Interviewer: A single histidine sits on a strand at this site, among helices and an acidic loop. It belongs to our target, a Roadblock/LAMTOR2 domain-containing protein, and the binder is an antibody Fv.

The target sequence is: MAKIDDVMQEFLNNVDEVLMSMIVNLDDAIPITGHTTDESIDVTVPLAFLTEVARKAMSATENAGLGACEDVLLTTSDHFIIIRIIPNSNYVHIVVLTRKGNWGVTKILMGKFAPKFREALP

The starting Fv is: VH: EVHLVESGGGLVQPGRSLRLSCAASGFSFSNYRMHWVRQAPGKGLEWVSDISVSGSKTGYADSVKGRFTVSRDNAKNSLYLQMNSLRGEDTAIYYCAKLVIFIGDGRYERMDVWGQGTTVTVSS VL: DIQMTQSPILLSASVGDRVTITCRASQSISTKLNWYQQRTNGSPRLLIYAASNLQSGVPSRFSGSGSGTDFTLTINSLQPDDEADYYCQQSYRSSPRTFGAGTRLEIK

The predicted pose of the binder on its target:
Amino acid sequence: MAKIDDVMQEFLNNVDEVLMSMIVNLDDAIPITGHTTDESIDVTVPLAFLTEVARKAMSATENAGLGACEDVLLTTSDHFIIIRIIPNSNYVHIVVLTRKGNWGVTKILMGKFAPKFREALP
Amino acid sequence: EVHLVESGGGLVQPGRSLRLSCAASGFSFSNYRMHWVRQAPGKGLEWVSDISVSGSKTGYADSVKGRFTVSRDNAKNSLYLQMNSLRGEDTAIYYCAKLVIFIGDGRYERMDVWGQGTTVTVSS
Amino acid sequence: DIQMTQSPILLSASVGDRVTITCRASQSISTKLNWYQQRTNGSPRLLIYAASNLQSGVPSRFSGSGSGTDFTLTINSLQPDDEADYYCQQSYRSSPRTFGAGTRLEIK
Repeated sequence: MAKIDDVMQEFLNNVDEVLMSMIVNLDDAIPITGHTTDESIDVTVPLAFLTEVARKAMSATENAGLGACEDVLLTTSDHFIIIRIIPNSNYVHIVVLTRKGNWGVTKILMGKFAPKFREALP
Repeated sequence: EVHLVESGGGLVQPGRSLRLSCAASGFSFSNYRMHWVRQAPGKGLEWVSDISVSGSKTGYADSVKGRFTVSRDNAKNSLYLQMNSLRGEDTAIYYCAKLVIFIGDGRYERMDVWGQGTTVTVSS
Repeated sequence: DIQMTQSPILLSASVGDRVTITCRASQSISTKLNWYQQRTNGSPRLLIYAASNLQSGVPSRFSGSGSGTDFTLTINSLQPDDEADYYCQQSYRSSPRTFGAGTRLEIK
């Protein structure tokens, strides 16, 4: 657990405008590690919905014969939301950025960090 | 390398003002809540103030409330403390610190990086 | 406010000793307790977070334990560089965040 926290801090040192960054179990939407900017925000509700989006994206690409889903980008009026499926695991990396954030750079870095997170997972 | 560098301390008379700065480098300043903590000569650590990542939410210790104002400029990677109506009891080394919020089986906080401090002396 | 009571106030020990510093909270704070080291003329340095987690870069001879109201920092095989003041800090309540009064560890 302390090691996955170190990987998260290393990731966060390379990405600006992060409101939330979580490693989340796909089955129960419970984060194993995470960062948030507002300690009063209830992350449970959004994580349940975002993990469902990830599961649906994975199912859609598999059923369509398009290969394994790697990530999902949601662009809303206020935020960028990036969901990275961590290969060979039951976990996803979810990042929420302000609209000032660079979602392209963030997506690339989430990909680079996925193996580091995978090695730190239980 | 992660650094926090405080500046703006000095010798001032009671009732005067000072503005402290904390320059951040080597990390994404806009991702983190920031804190001011002070230490009077020969005494322990005392929390002074904190500020949210956007600067929209601030907190103050009762001893400084109404006299001190914390602010930040994320474009300049800088944290500030405006100290008005200074008193002798404000004499201290002032540190800025980066707050990390860790989510596990609950929410946890830690001040993982501290600056070197800047000394404020309030004396007649 | 949550009061944090450290003991002892002053501790004297020799290189190689095992030392224990305690911290007691005035109410339950679960495991939301941090330990900091401050060497003479130095800045505070995070050692332990969430009662028992070792901060990256801190030697494994430091360890923390406890939950609820009673917490312990242990230094195994004391080294000369461990001469410092040690502070506990509760992270259960944010306004105000409170520190213990400190424990001075002297190496003699």

How should we read its contacts?

Designer: All structures and binding effects here are computed rather than measured, and may be mistaken. HC and LC are the binder's heavy and light chains, each numbered sequentially. The histidine, target H35, lies against HC Y32. Each design is compared with the best so far, the reference.

Interviewer: Does HC F27W/S30T, in CDR-H1, improve, impair or maintain binding?

Designer: It is predicted to improve it greatly, and becomes the reference. HC S30 only grazes target D16 and E17, whereas threonine hydrogen-bonds to the E17 backbone. Its branched side chain may help position the hydroxyl. HC residue 27 just brushes target N13 either way. The new bond is a plausible cause, but neither replacement is tested alone.

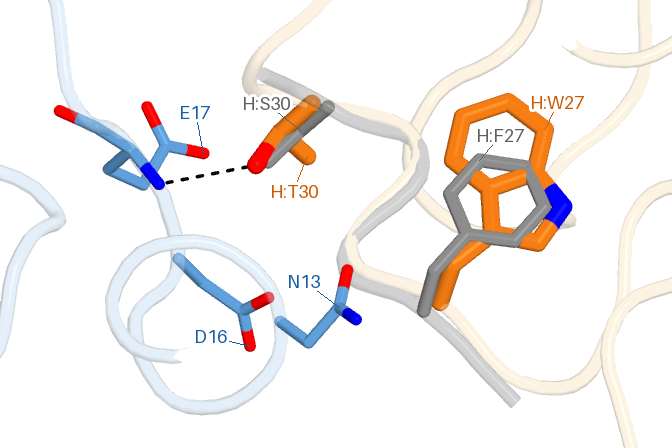
HC F27W/S30T near target N13, D16 and E17, with old side chains gray, new ones orange and target residues blue. Dashes in these pictures mark polar contacts in a single prediction; the text follows the consensus of the predictions, so the two can differ.

Interviewer: Is HC Y32T with LC L54T beneficial, detrimental or neutral?

Designer: Strongly detrimental, by prediction. HC Y32 hydrogen-bonds to target Q9 and rests against H35, while the backbone of LC L54, in CDR-L2, bonds to target K3. The variant has no reliable placement on the target. Threonine probably cannot span tyrosine's two contacts, though either replacement could be responsible.

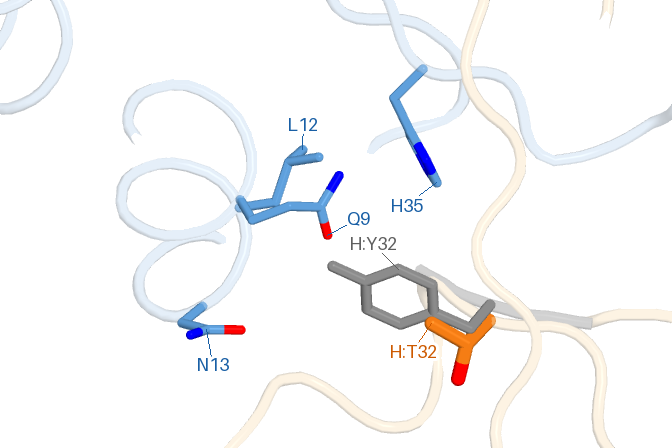
HC Y32T beside target Q9, L12, N13 and H35.

Interviewer: What is HC Y32L/K57E likely to do to binding?

Designer: Likely diminish it sharply. Again no dependable complex emerges. Leucine lacks the ring and hydroxyl that tyrosine offers target H35 and Q9. HC K57, in CDR-H2, lightly touches target D38 and S40, where glutamate could be repelled. Both designs lacking the tyrosine fare badly, but neither isolates it.

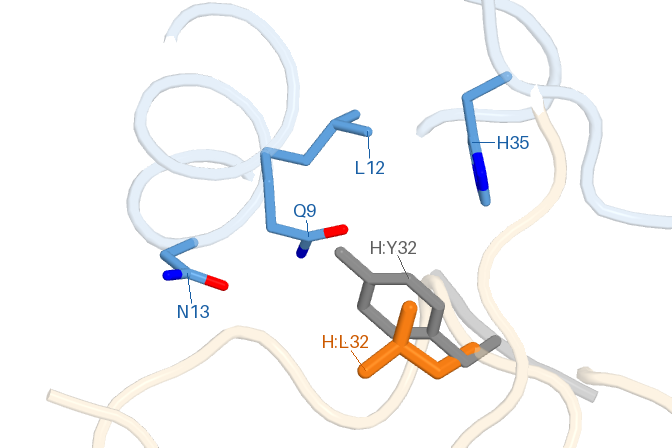
HC Y32L beside target Q9, L12, N13 and H35.

Interviewer: Would you label HC I101T, in CDR-H3, a gain, a loss or neutral?

Designer: A large predicted loss. HC I101 packs against target T36, and their backbones share a hydrogen bond. With threonine, the binding position becomes uncertain. A smaller, more polar side chain may support that backbone pairing less well.

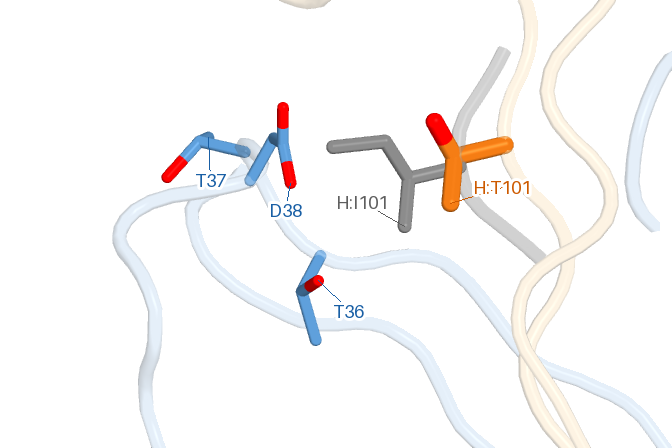
HC I101T beside target T36, T37 and D38.

Interviewer: How do you estimate HC E109S, in the same loop, affects binding?

Designer: It likely improves it, and joins the reference. The glutamate makes no lasting contact, and in the starting model it lies near target E39, another negative charge. Serine hydrogen-bonds to E39. Trading possible repulsion for a bond seems to outweigh losing the salt bridge between HC R33 and E39.

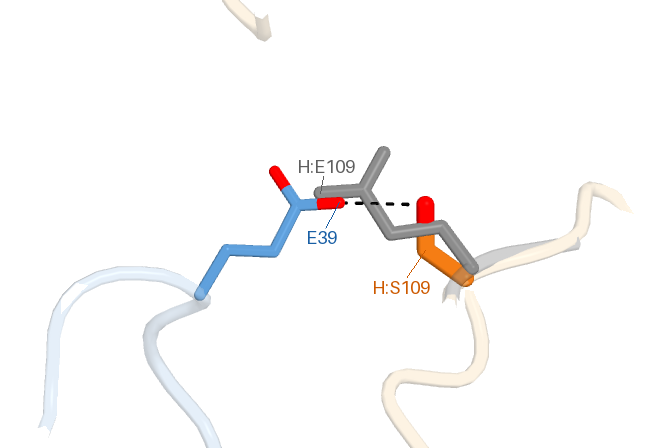
HC E109S beside target E39.

Interviewer: Which label suits HC R107I, also in CDR-H3?

Designer: Beneficial in the prediction, so it is carried forward. Arginine hydrogen-bonds to the backbones of target E39 and I41 and leans on E39. Isoleucine gives up those bonds and packs against both residues, while HC K57 loses a salt bridge to target D38. I infer that even this acidic loop offers a useful nonpolar surface.

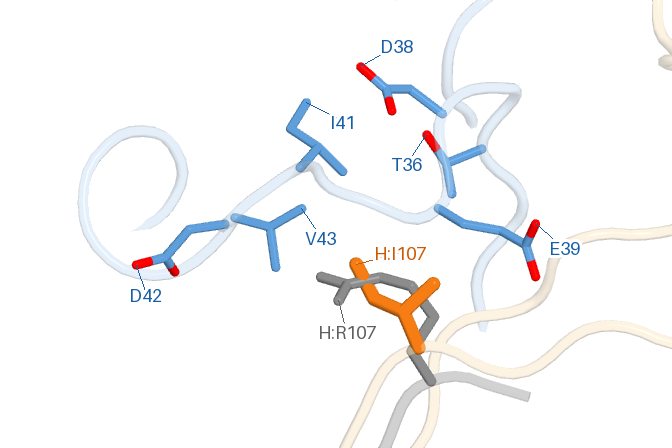
HC R107I near target D38, E39, I41 and V43.

Interviewer: What should HC T30N do to binding?

Designer: Likely diminish it. Threonine packs against target E17 and bonds to its backbone. Asparagine still bonds to E17, but the backbone bond and the packing go. The particular fit appears to matter more than simply having a polar partner, and threonine stays.

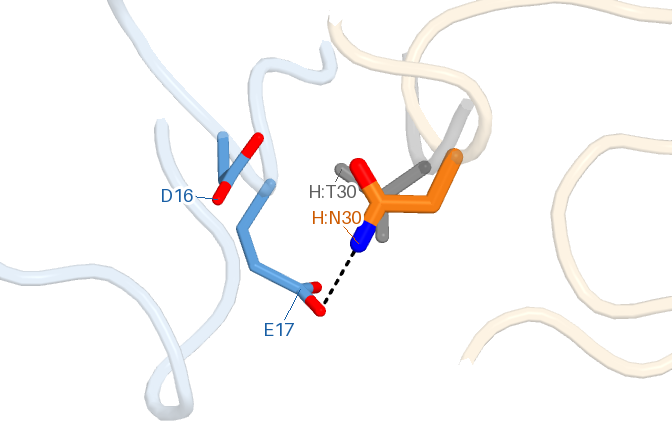
HC T30N beside target D16 and E17.

Interviewer: Gain, loss or neutral for HC I103V, in CDR-H3?

Designer: Predicted neutral, so the reference stands. Valine keeps isoleucine's packing on target M22, P31 and G34, and the backbone pairing with G34. It loses contact with T36. Elsewhere HC S28 gains packing on target D16, while HC I107 and S109 lose some. A slightly shorter branched side chain seems sufficient here.

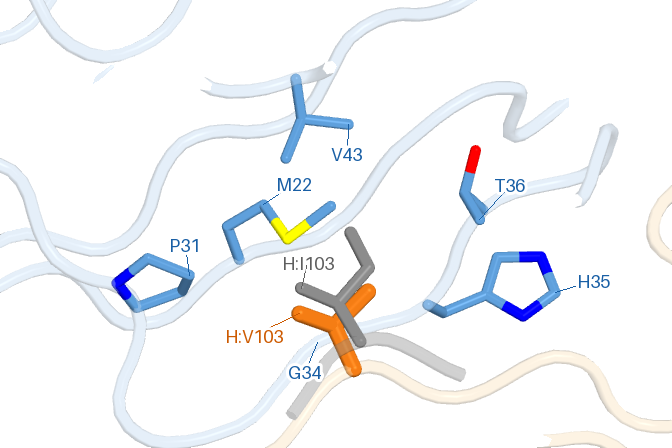
HC I103V among target M22, P31, G34 and T36.

Interviewer: What is your estimate for LC Y49I, in the framework?

Designer: It likely maintains binding, and is not adopted. The tyrosine hydrogen-bonds to target D5 in the starting model, but only skims it in the reference. Isoleucine makes no persistent contact, so there is apparently little to lose.

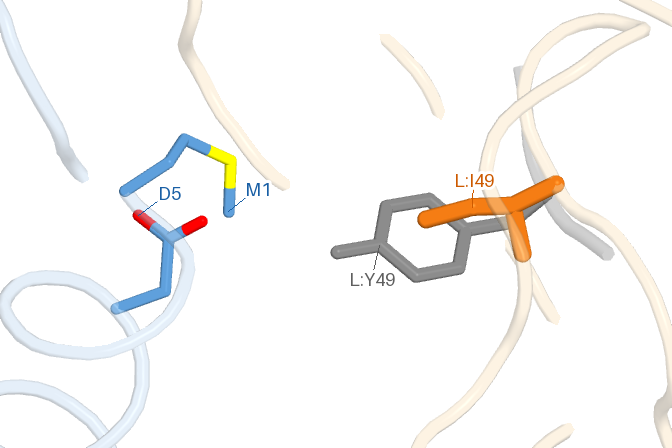
LC Y49I near target M1 and D5.

Interviewer: How would you classify HC S109N?

Designer: As neutral, on the prediction, and serine stays. Both side chains hydrogen-bond to target E39 and pack against it. HC I107 loses touch with target I41, while HC S28 gains packing on D16. Either uncharged polar residue seems to suit a position where glutamate does less well.

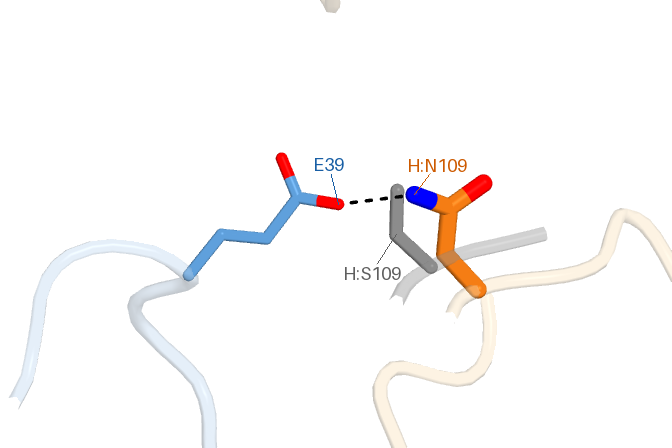
HC S109N beside target E39.

Interviewer: What is LC S91H, in CDR-L3, likely to do?

Designer: Likely nothing much to binding, so it is left out. Serine hardly reaches target E39, and histidine forms a hydrogen bond with it. E39 already has a partner in HC S109, so perhaps another adds little.

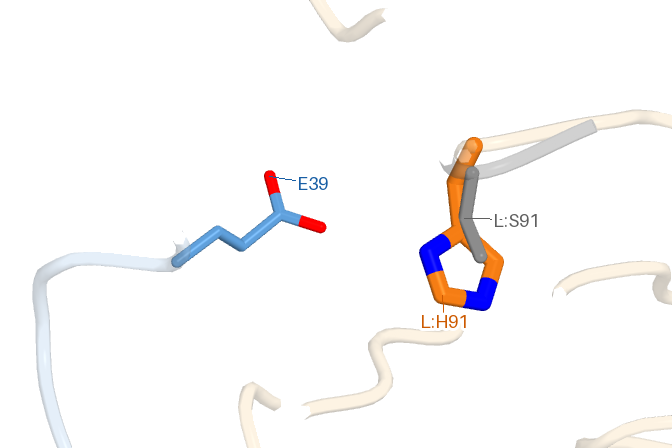
LC S91H beside target E39.

Interviewer: And HC I101H: gain, loss or neutral?

Designer: A heavy loss is expected. In this reference, isoleucine lies along target T36 through E39 and pairs with the T36 backbone. Histidine bonds to H35 and T36, but loses that pairing and the packing on T37 and D38. HC F102 gains contacts with target D5, M8 and Q9, while HC T30 and I107 lose packing. Together with the threonine result, this suggests a need for isoleucine's nonpolar shape.

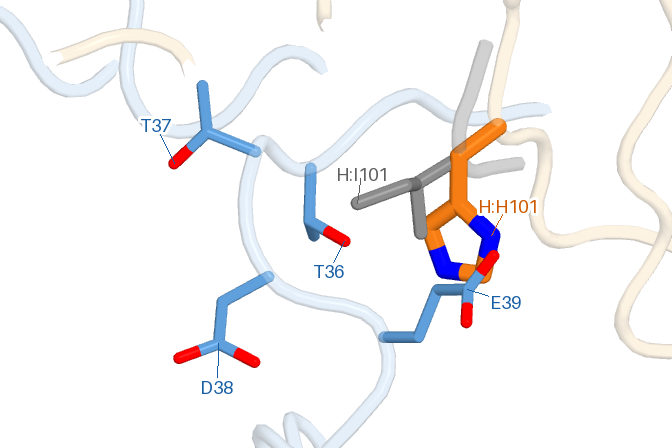
HC I101H beside target T36, T37, D38 and E39.

Interviewer: Does HC N31Y, in CDR-H1, improve, impair or maintain binding?

Designer: It likely impairs it severely. Asparagine hydrogen-bonds to the backbones of target L12, V15, E17 and V18, and its own backbone bonds to H35. Tyrosine packs on L12 and V18 but keeps only the V15 bond, and HC T30 loses its hold on E17. A small amide can both donate and accept hydrogen bonds in a tight turn, which a bulky ring probably cannot imitate.

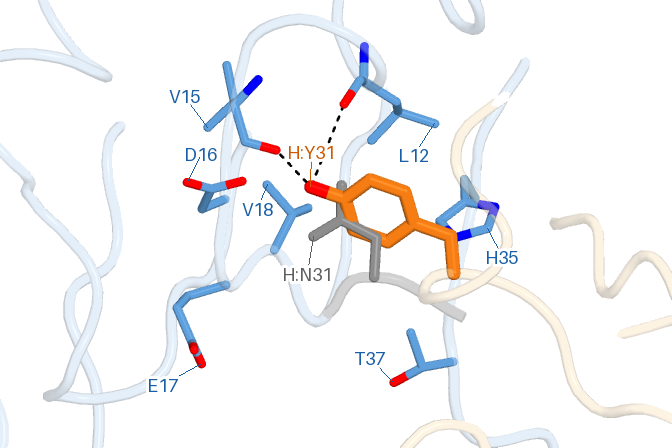
HC N31Y among target L12, V15, E17, V18 and H35.

Interviewer: Choose a label for HC R110G, in CDR-H3.

Designer: Highly detrimental, as computed. Arginine only grazes target Q9 and glycine has no stable contact, so direct contacts explain little. However, the binder shifts, HC I101 loses its backbone pairing with target T36, and HC I107 leaves I41. Glycine may make the loop too flexible.

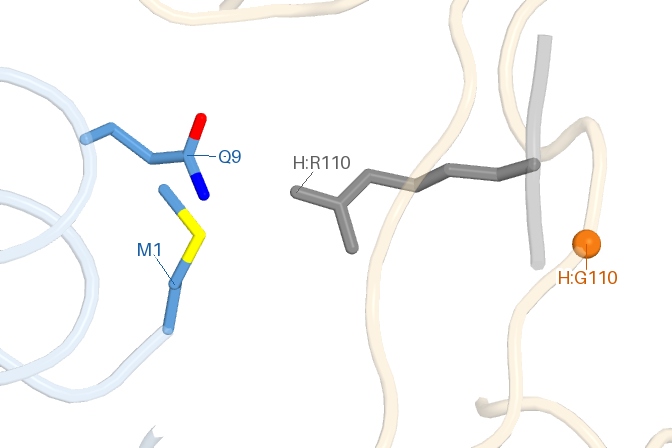
HC R110G near target M1 and Q9.

Interviewer: What is HC N31H with LC Y49M likely to do?

Designer: Likely diminish binding. Histidine keeps asparagine's bonds to target V15, V18 and H35 but drops those to L12 and E17, and HC T30 also loses E17. HC F102 and I103 gain packing on target T33 and H35, respectively. Methionine gives up the LC tyrosine's faint contact with target D5. I suspect the histidine, since isoleucine is tolerated at LC 49, but this design cannot separate the two.

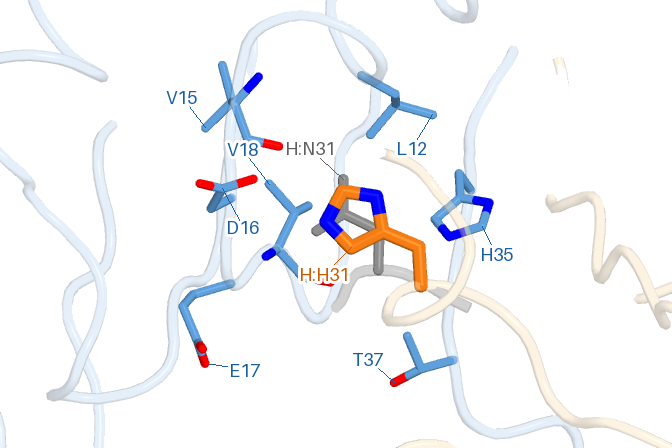
HC N31H among target L12, V15, E17, V18 and H35.

Interviewer: How would you label LC S56M, in CDR-L2?

Designer: Neutral in the model, and the reference is unchanged. Serine brushes target D6, whereas methionine packs against it, and HC S28 adds packing on target D16. A nonpolar chain resting on an aspartate presumably earns little.

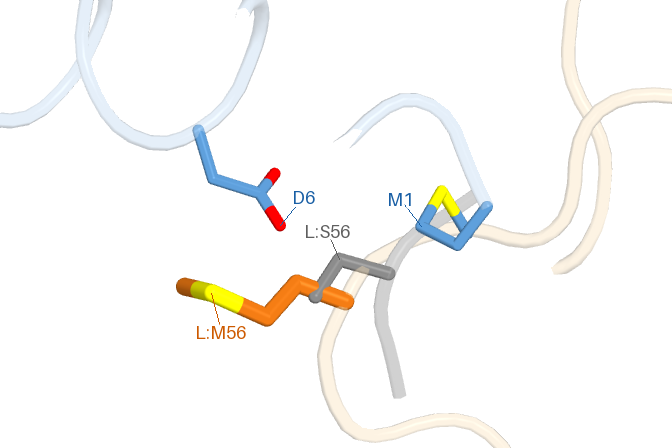
LC S56M near target M1 and D6.

Interviewer: What do you estimate for HC R110K?

Designer: It likely maintains binding, and arginine stays. Lysine loses the slight contact with target Q9 at no evident cost. Since glycine fares so much worse, a long or positively charged side chain may matter for supporting the loop.

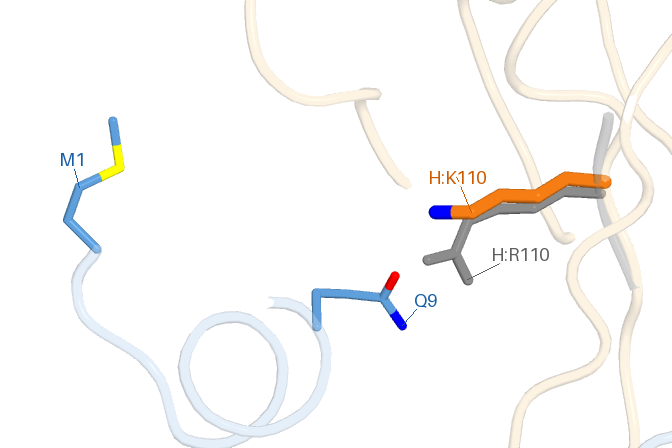
HC R110K near target M1 and Q9.

Interviewer: Which design is best overall?

Designer: HC F27W/S30T/R107I/E109S, with LC unchanged. It is predicted to bind far better than the start, and its interface is modelled with confidence.

Its sequence is: VH: EVHLVESGGGLVQPGRSLRLSCAASGWSFTNYRMHWVRQAPGKGLEWVSDISVSGSKTGYADSVKGRFTVSRDNAKNSLYLQMNSLRGEDTAIYYCAKLVIFIGDGIYSRMDVWGQGTTVTVSS VL: DIQMTQSPILLSASVGDRVTITCRASQSISTKLNWYQQRTNGSPRLLIYAASNLQSGVPSRFSGSGSGTDFTLTINSLQPDDEADYYCQQSYRSSPRTFGAGTRLEIK

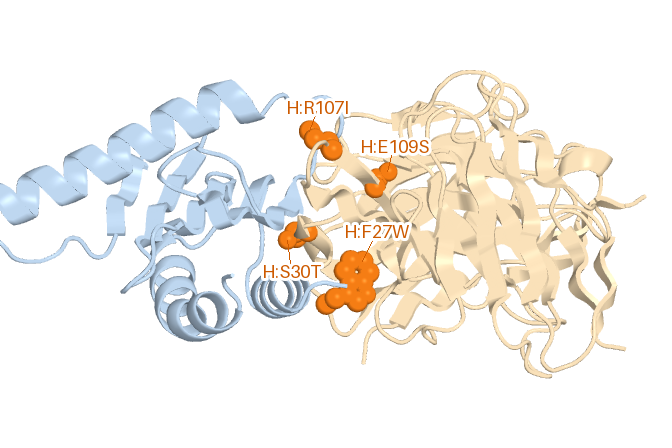
The whole final complex, with the target pale blue, the binder pale orange and side chains that differ from the start as orange spheres.

Interviewer: What does this target want from a binder?

Designer: The predictions favor compact polar side chains in CDR-H1, with HC S28, T30 and N31 bonding to the target backbone between L12 and V18. They favor keeping HC Y32 against target H35, and W27 alongside T30, though those aromatics are never tested alone.

In CDR-H3, they favor branched nonpolar residues: isoleucine at HC 101 along target T36 to E39, isoleucine or valine at HC 103 by M22, P31 and G34, and isoleucine at HC 107 against E39 and I41. Target E39 suits serine or asparagine at HC 109, and also forms a salt bridge with LC R97. HC 110 takes arginine or lysine.

They argue against rings at HC 31, asparagine at HC 30, polar replacements at HC 101, glutamate at HC 109 and glycine at HC 110. Extra LC contacts bring no clear predicted gain, so the priority is preserving the HC backbone bonds and the packing around them.